# Mutating a nanobody against the Holliday junction resolvase RecU

Target, RecU: MNYPNGKPYSKNKPLDGRKSSPFSSNIEYGGRGMTLEKDIEQSNTFYLKSGIAVIHKKPTPVQIVNVHYPKRSKAVINEAYFRTPSTTDYNGVYNGYYIDFEAKETKNKTSFPLNNIHAHQVEHMKNTYHQKGIVFLMIRFKSLDEVYLLPYSKFEKYWQRYINNIKKSITVEEIRKNGYHIPYQYQPRLNYLKAVDKLILDESEDRV

Starting nanobody, numbered sequentially along the chain: EVQLVESGGGLVQAGGSLRLSCVASGITLNNFLQAWYRQPPGNERDWVATIAPFTTYYADSVKGRFTVSRDNAKNTLYLQMNSLEPEDTATYYCWDRGNRIWGQGTLVTVSS

The predicted pose of the binder on its target:
Amino acid sequence: MNYPNGKPYSKNKPLDGRKSSPFSSNIEYGGRGMTLEKDIEQSNTFYLKSGIAVIHKKPTPVQIVNVHYPKRSKAVINEAYFRTPSTTDYNGVYNGYYIDFEAKETKNKTSFPLNNIHAHQVEHMKNTYHQKGIVFLMIRFKSLDEVYLLPYSKFEKYWQRYINNIKKSITVEEIRKNGYHIPYQYQPRLNYLKAVDKLILDESEDRV
Amino acid sequence: EVQLVESGGGLVQAGGSLRLSCVASGITLNNFLQAWYRQPPGNERDWVATIAPFTTYYADSVKGRFTVSRDNAKNTLYLQMNSLEPEDTATYYCWDRGNRIWGQGTLVTVSS
């Protein structure tokens, strides 16, 4: 106990000589209390308003079965069902690059399971990558409060491993090794375009 | 019309410094990707440095000696070159990624 030792009292400081502020000063608040989707949408709004990039979430694929017109100008969808996703959730343009990505969260501390990624989405990613798109997964390990950009070029081998029934997940260590860390910031909340810059520099002979 | 114009090249002794400028017209540089490239005599164009909206990047050969910056009010890209070496002798070009345009270049000669 250091207060009786003549140290100045501080309402925001621990008693020892090392600063210990485990919850307020050194932890990224952007990873708490919000879904990955909401963090991406906040970042996309910032990019748009600042004139940096135009990136949006794609519409949810549905098949409309029945529509009701209670008024001539009012349509109400009475029945629709979800279609199998054929593409990724996000796309846009950043300095002439086509950006295309899927975003996933996991509570698993050690691995990212592949069972929630549809084969049609991976085929879309492959086709887009071959057309020189910037294609990636954005993966949040919620329990670790870490977000990574995993490029399609690195993801492809793990997908093959999965469809060949060798392994159903990518370990956190594999993602740390092959991916780019996405920092939380005050604004934008997830600065994933900083990670995209590193991807472009590492993989493109056109260094921007 | 869209144009990038470099200036500030010249002859300098090894160990000296130069500051290159790239003035843009017809486009706004702010919040976009620009880069400096250089073409040594008789060689291919090599990447030097990139300025992105949130940070800067450098080729290993110039890291610590060169600094890229941008003055948004003057719509001008800069390259500060310090501790120049004869191997830095080249025509220096600015590049705007979004419009895919090059400047015409400015020659830098570093003498022994």
């Amino acid at each position: 106990m250091n207060y009786p030792n003549g140290k100045p009292y501080s309402k925001n400081k621990p008693l020892d000589g090392r600063k210990s502020s485990p919850f307020s000063s050194n932890i990224e608040y952007g990873g708490r209390g919000m879904t990955l989707e909401k963090d991406i949408e906040q970042s996309n709004t910032f990019y748009l308003k600042s004139g940096i990039a135009v990136i949006h979430k794609k519409p949810t694929p549905v098949q409309i079965v029945n529509v009701h017109y209670p008024k001539r100008s009012k349509a109400v969808i009475n029945e629709a069902y979800f279609r199998t996703p054929s593409t990724t959730d996000y796309n846009g343009v950043y300095n002439g690059y086509y950006i295309d990505f899927e975003a996933k969260e996991t509570k698993n501390k050690t691995s990212f399971p592949l069972n929630n990624i549809h084969a049609h989405q991976v085929e879309h990613m492959k086709n887009t990558y071959h057309q020189k798109g910037i294609v990636f997964l954005m993966i949040r390990f919620k329990s670790l409060d870490e977000v990574y950009l995993l490029p399609y070029s690195k993801f492809e081998k793990y997908w093959q491993r999965y469809i060949n029934n060798i392994k159903k997940s990518i370990t956190v260590e594999e993602i740390r090794k092959n991916g780019y860390h996405i920092p939380y910031q005050y604004q934008p909340r997830l600065n994933y375009l900083k990670a995209v810059d590193k991807l472009i520099l590492d993989e493109s002979e056109d260094r921007v | 019309e869209v144009q990038l114009v470099e200036s500030g090249g010249g002859l300098v002794q090894a160990g000296g410094s130069l500051r290159l400028s790239c003035v843009a017209s017809g486009i706004t540089l702010n919040n976009f990707l620009q880069a400096w490239y250089r073409q040594p005599p008789g060689n291919e164009r090599d990447w030097v440095a990139t300025i992105a909206p949130f940070t800067t990047y450098y080729a290993d050969s110039v890291k610590g000696r060169f600094t890229v910056s941008r003055d948004n009010a003057k719509n001008t890209l800069y390259l500060q070159m310090n501790s120049l070496e004869p191997e830095d002798t080249a025509t220096y070009y600015c590049w705007d990624r979004g419009n895919r345009i090059w400047g015409q270049g400015t020659l830098v000669t570093v003498s022994s």

All structures, and all judgments of whether a mutation strengthened, weakened or preserved binding, were computed rather than measured.

## P53T/T55V/Y57D

Following P53T/T55V/Y57D in CDR2, predicted binding was enhanced, and this candidate replaced the starting design as the reference. Proline had only packed against the target's I52 and Y94, whereas threonine hydrogen-bonded to Y94 and N95 and, through its backbone, to D197. Valine extended position 55's reach from target K194 to D197 and K198, while aspartate gave up most of the tyrosine's packing on D197 and L201. The nanobody shifted, gaining CDR2 contacts and losing some in CDR1. No single mutation could be credited.

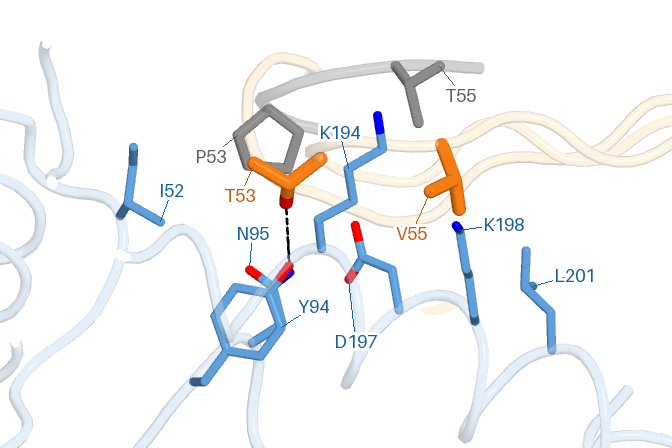
P53T and T55V near target Y94, N95, K194, D197 and K198, with old side chains gray, new ones orange and target residues blue. These views use one predicted model apiece and draw its polar contacts as dashes; a bond that most other predictions lack is treated as absent in the text.

## F54M

After F54M in CDR2, the binder was predicted to bind much more loosely. Phenylalanine had lain against the target's Y47, I52, N191, L193, K194 and D197. Methionine lost Y47 and N191, and in the shifted pose the binder's T53 lost its hydrogen bond to Y94. A slender, flexible chain probably could not replace the broad ring.

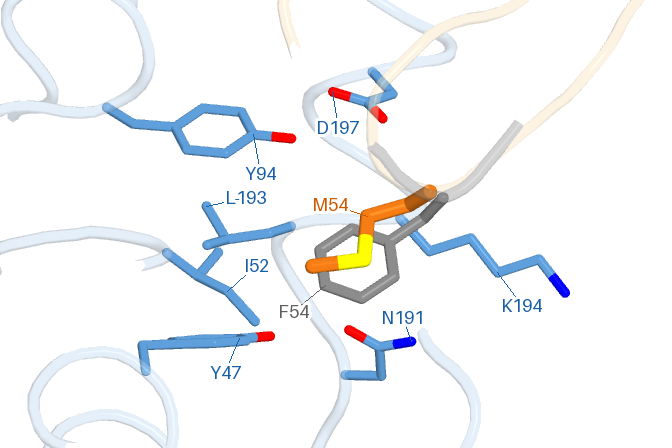
F54M among target Y47, I52, N191, L193, K194 and D197.

## N31R/V55G

N31R/V55G, in CDR1 and CDR2, strongly disfavored binding in the model, which could no longer place the nanobody reliably. Asparagine had only grazed the target's I52 and N95, but valine had packed on K194, D197 and K198. Glycine has no side chain to do this, although the bulky arginine may also have interfered.

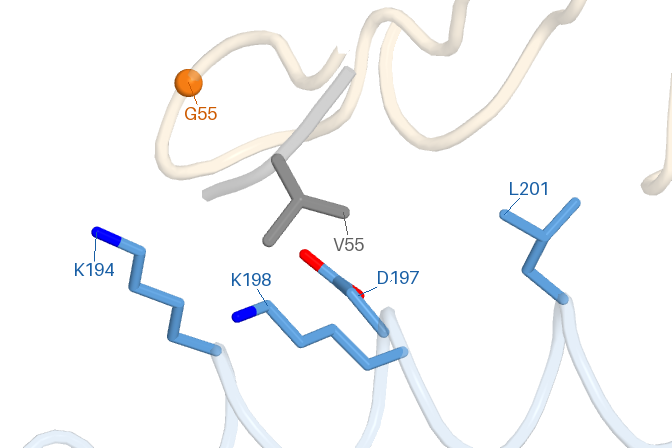
V55G beside target K194, D197, K198 and L201.

## A52I

With A52I in CDR2, predicted recognition of the target improved, and the candidate became the reference. Alanine had touched only target D197, whereas isoleucine also reached I200 and L201. The pose adjusted, bringing the binder's D57 against L201 and its T53 against the target's own I52. The larger side chain apparently covered hydrophobic helix surface that alanine had left unused.

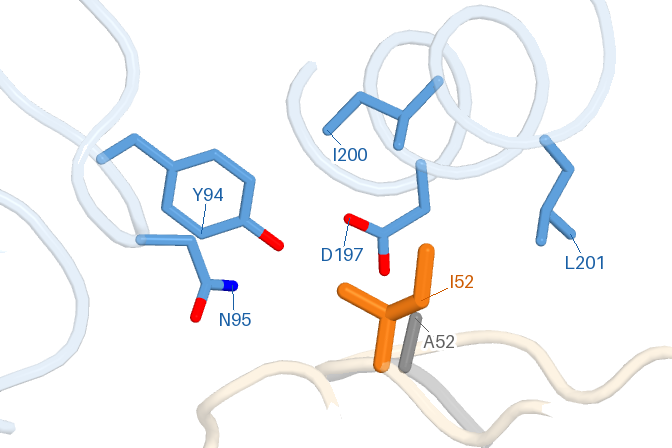
A52I beside target D197, I200 and L201.

## L33H/T53W

Following L33H/T53W, predicted binding was greatly reduced. In CDR1, histidine replaced leucine's glancing contacts with a hydrogen bond to target D206. Tryptophan kept position 53's packing but lost threonine's hydrogen bonds to Y94 and N95. The nanobody moved, and its CDR3 residue R97 lost contacts with target N95 and Y97. The new bond seemingly could not offset these losses.

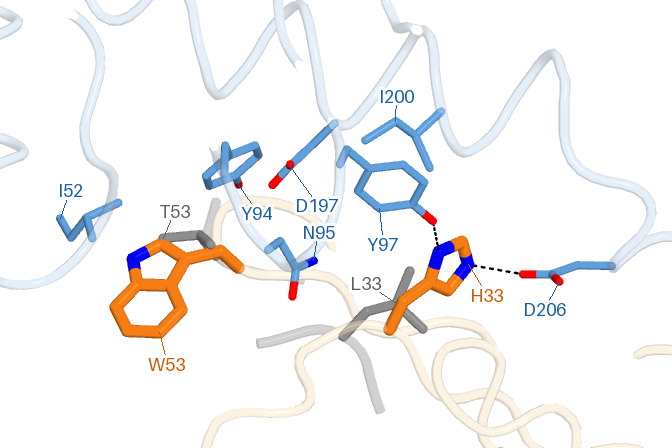
T53W and L33H near target I52, Y94, N95, Y97 and D206.

## F32V/T50E/T56N

After F32V/T50E/T56N, the binder was expected to bind far more loosely. In CDR1, valine barely reached target N95, on which phenylalanine had packed. In CDR2, glutamate kept threonine's contact with L201 and added a salt bridge to R207, while position 56 lost its faint contact with L201. The pose shifted, and the binder's R97 lost its hydrogen bonds to N95 and Y97. An added salt bridge thus did not guarantee a better interface.

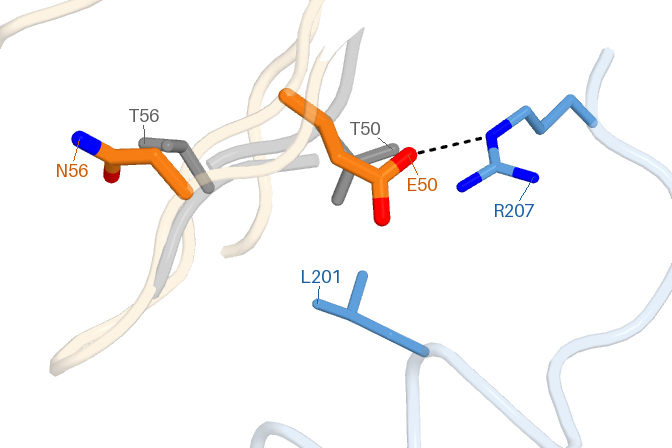
T50E and T56N near target L201 and R207.

## L29F

L29F in CDR1 had an essentially neutral influence on predicted binding, and the reference stayed unchanged. Neither side chain touched the target steadily, so the added ring presumably had nothing there to pack against.

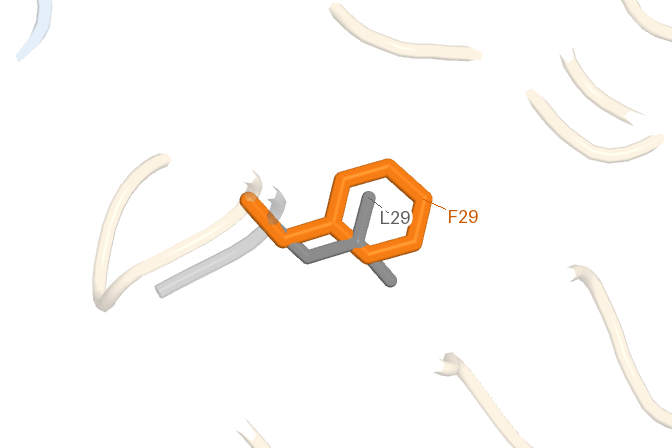
L29F, with no target residue close enough to be drawn.

## I52L/V55S

When I52L/V55S was made, predicted recognition deteriorated. Leucine met the same target residues as isoleucine: D197, I200 and L201. Serine gained a backbone hydrogen bond to D197 but surrendered valine's packing on K194, K198 and L201. The lost packing was the likelier cause, though a poorer fit of leucine could not be excluded.

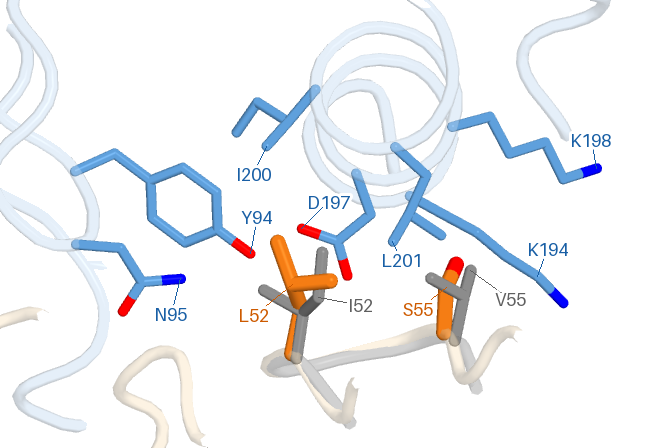
I52L and V55S along target K194, D197, K198, I200 and L201.

## V55S/R97F

Following V55S/R97F, computed binding was sharply reduced. Serine again packed only on target D197. In CDR3, arginine had hydrogen-bonded to Y97 and the N95 backbone and formed a salt bridge with D206; phenylalanine retained only packing on Y97. The larger drop than with I52L/V55S suggested that these polar links mattered.

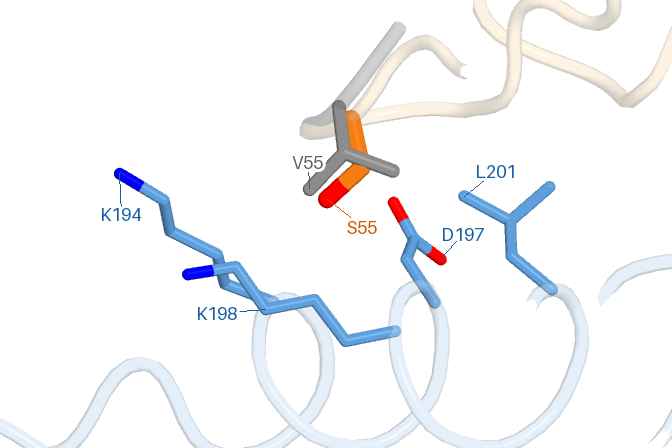
V55S beside target K194, D197, K198 and L201.

## L33I/F54L

After L33I/F54L, the binder was predicted to bind much more weakly, and no dependable arrangement of the complex emerged. The original L33 had only brushed the target, whereas F54 had made extensive contacts. As with methionine, removal of the ring was a plausible explanation, but L33I was not tested alone.

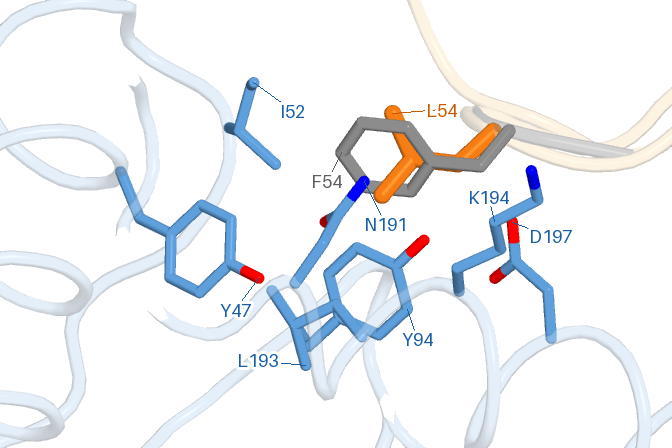
F54L among target Y47, I52, N191, L193, K194 and D197.

## V55Y/D57L

V55Y/D57L in CDR2 heavily disfavored modelled binding. Tyrosine kept target K198 and L201 but lost K194 and D197. In the reference, aspartate had packed on L201 and formed a salt bridge with R207; leucine merely grazed R207. The binder's T50, I52 and R97 also lost contacts, perhaps because the large ring fitted poorly against the helix.

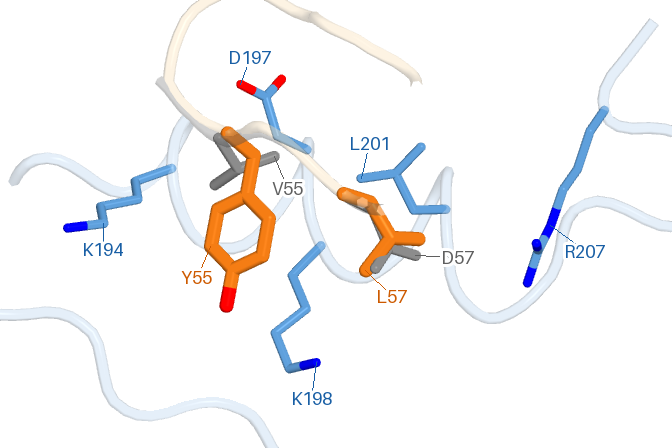
V55Y and D57L near target K194, D197, K198, L201 and R207.

## R100K

With R100K in CDR3, predicted recognition continued about as before, and the mutation was not kept. Lysine preserved the positive charge and, like arginine, made no lasting contact with the target.

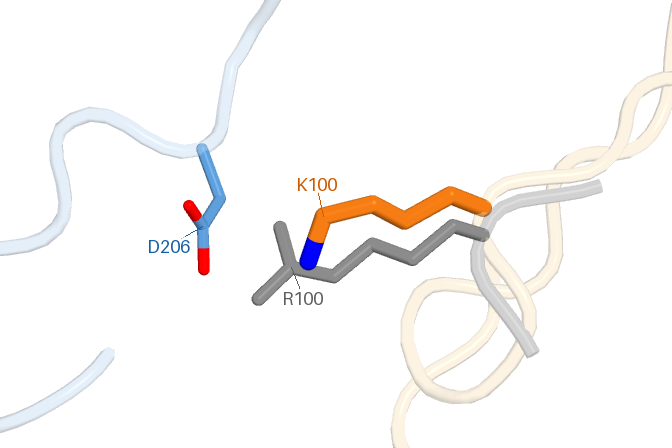
R100K near target D206.

## R100S

Following R100S, predicted binding was essentially unaltered, and the reference stood. Serine made no stable target contact either. Removing both length and charge without effect suggested that this position contributed little.

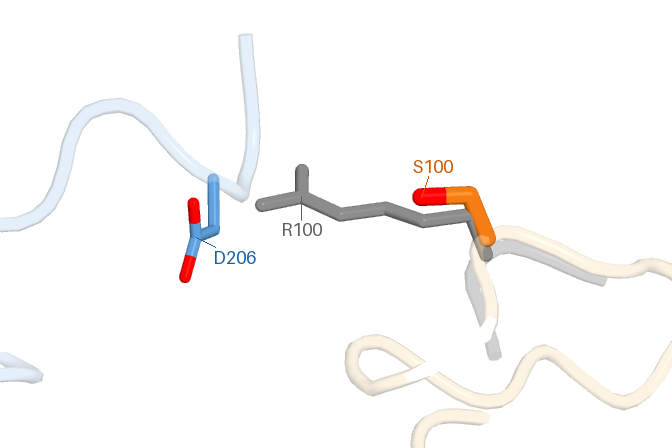
R100S near target D206.

## T53R

After T53R, the binder was expected to bind far less tightly. Arginine kept the packing on target I52 and Y94 and the backbone bond to D197, but lost threonine's hydrogen bonds to Y94 and N95. The pose shifted, and the binder's R97 lost its bond to the N95 backbone. This lone mutation suggested that the site needed a short, well-placed hydroxyl rather than polarity in general.

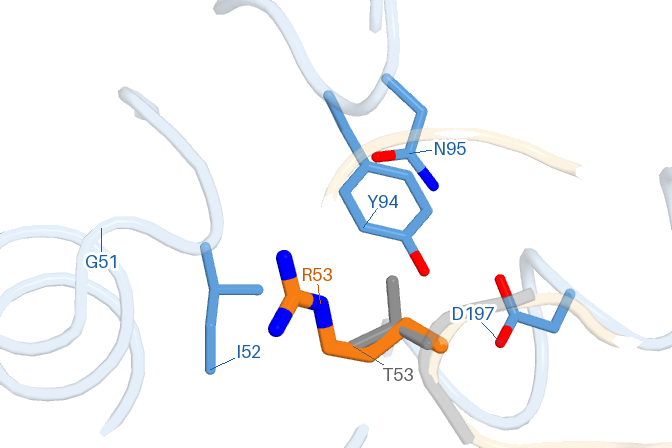
T53R among target G51, I52, Y94, N95 and D197.

## N30G/D57R

N30G/D57R favored binding in the model, and both mutations entered the reference. Position 30, in CDR1, had no steady target contact before or after. At position 57, arginine kept the packing on target L201 and exchanged aspartate's salt bridge to R207 for one to D202, while the binder's T53 slipped off target I52. The new pairing may have had better geometry, but an indirect effect of glycine on CDR1 remained possible.

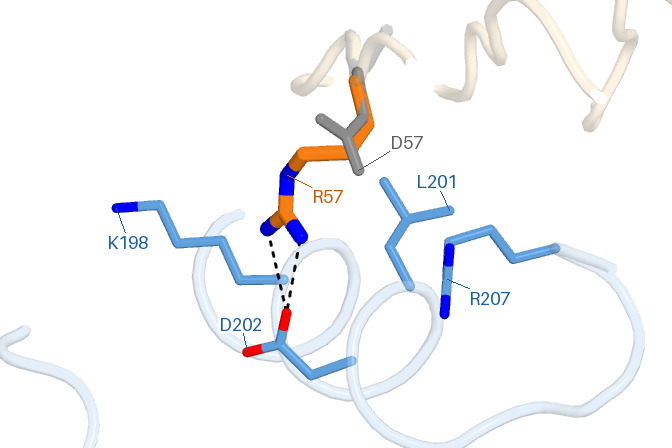
D57R near target K198, L201, D202 and R207.

## T53A/V55L/R57L

When T53A/V55L/R57L was made, predicted recognition deteriorated severely. Alanine still packed on target Y94 but lost all of threonine's hydrogen bonds. L55 touched the same residues as valine, while L57 packed on L201 and R207 without the salt bridge to D202. The binder's I52 gained contact with N95, but its R97 lost the bond to that residue's backbone. Packing apparently could not substitute for the polar links.

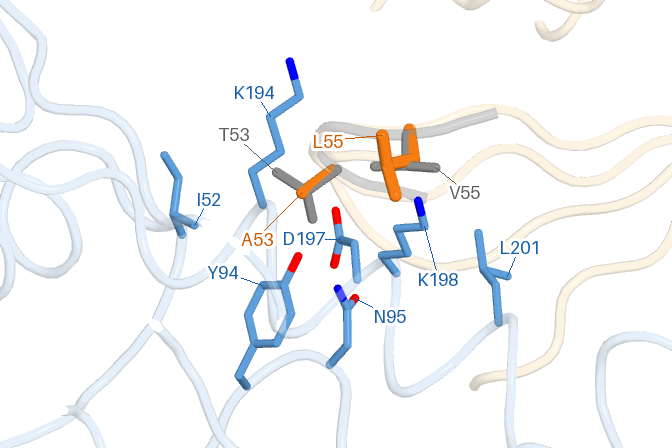
V55L and T53A near target Y94, N95, K194, D197, K198 and L201.

## What the predictions favor against RecU

The best design carried N30G/A52I/P53T/T55V/Y57R. It had a confidently modelled interface and was predicted to bind far better than the starting nanobody.

Final sequence: EVQLVESGGGLVQAGGSLRLSCVASGITLGNFLQAWYRQPPGNERDWVATIITFVTRYADSVKGRFTVSRDNAKNTLYLQMNSLEPEDTATYYCWDRGNRIWGQGTLVTVSS

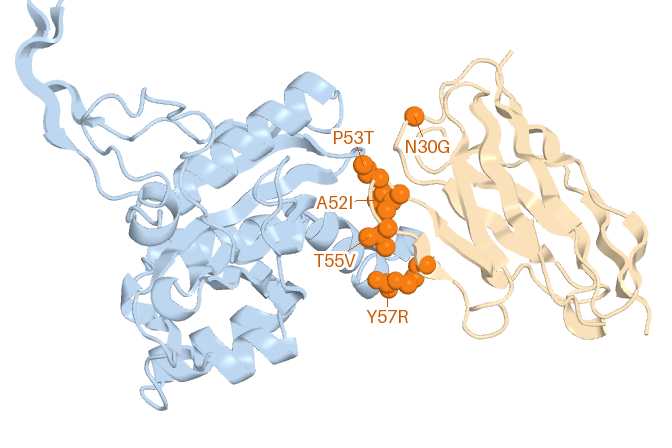
The final complex, with the target pale blue, the binder pale orange and side chains that differ from the start as orange spheres.

The predictions favored a CDR2 fitted closely to the target helix spanning L193 to D202. On the binder, that meant isoleucine at 52 against I200, a small hydroxyl-bearing threonine at 53 bonding to Y94 and N95, an aromatic ring at 54, and a compact hydrophobic valine at 55. At 57 they favored a charged side chain with a partner, with arginine facing D202 in the best design. The binder's R97 linked CDR3 to target N95, Y97 and D206, and its framework residues Y37 and W47, never varied, met the target's C-terminal end. Binder positions 29 and 100 tolerated the changes tried.

The predictions argued against removing the ring at 54, replacing T53 with larger or nonpolar residues, and giving up the charged contacts at 57 or 97. Candidates with glycine, serine, leucine or tyrosine at 55 also fared worse, though each carried other mutations. New polar bonds were best avoided when they came at the cost of existing packing or hydrogen bonds.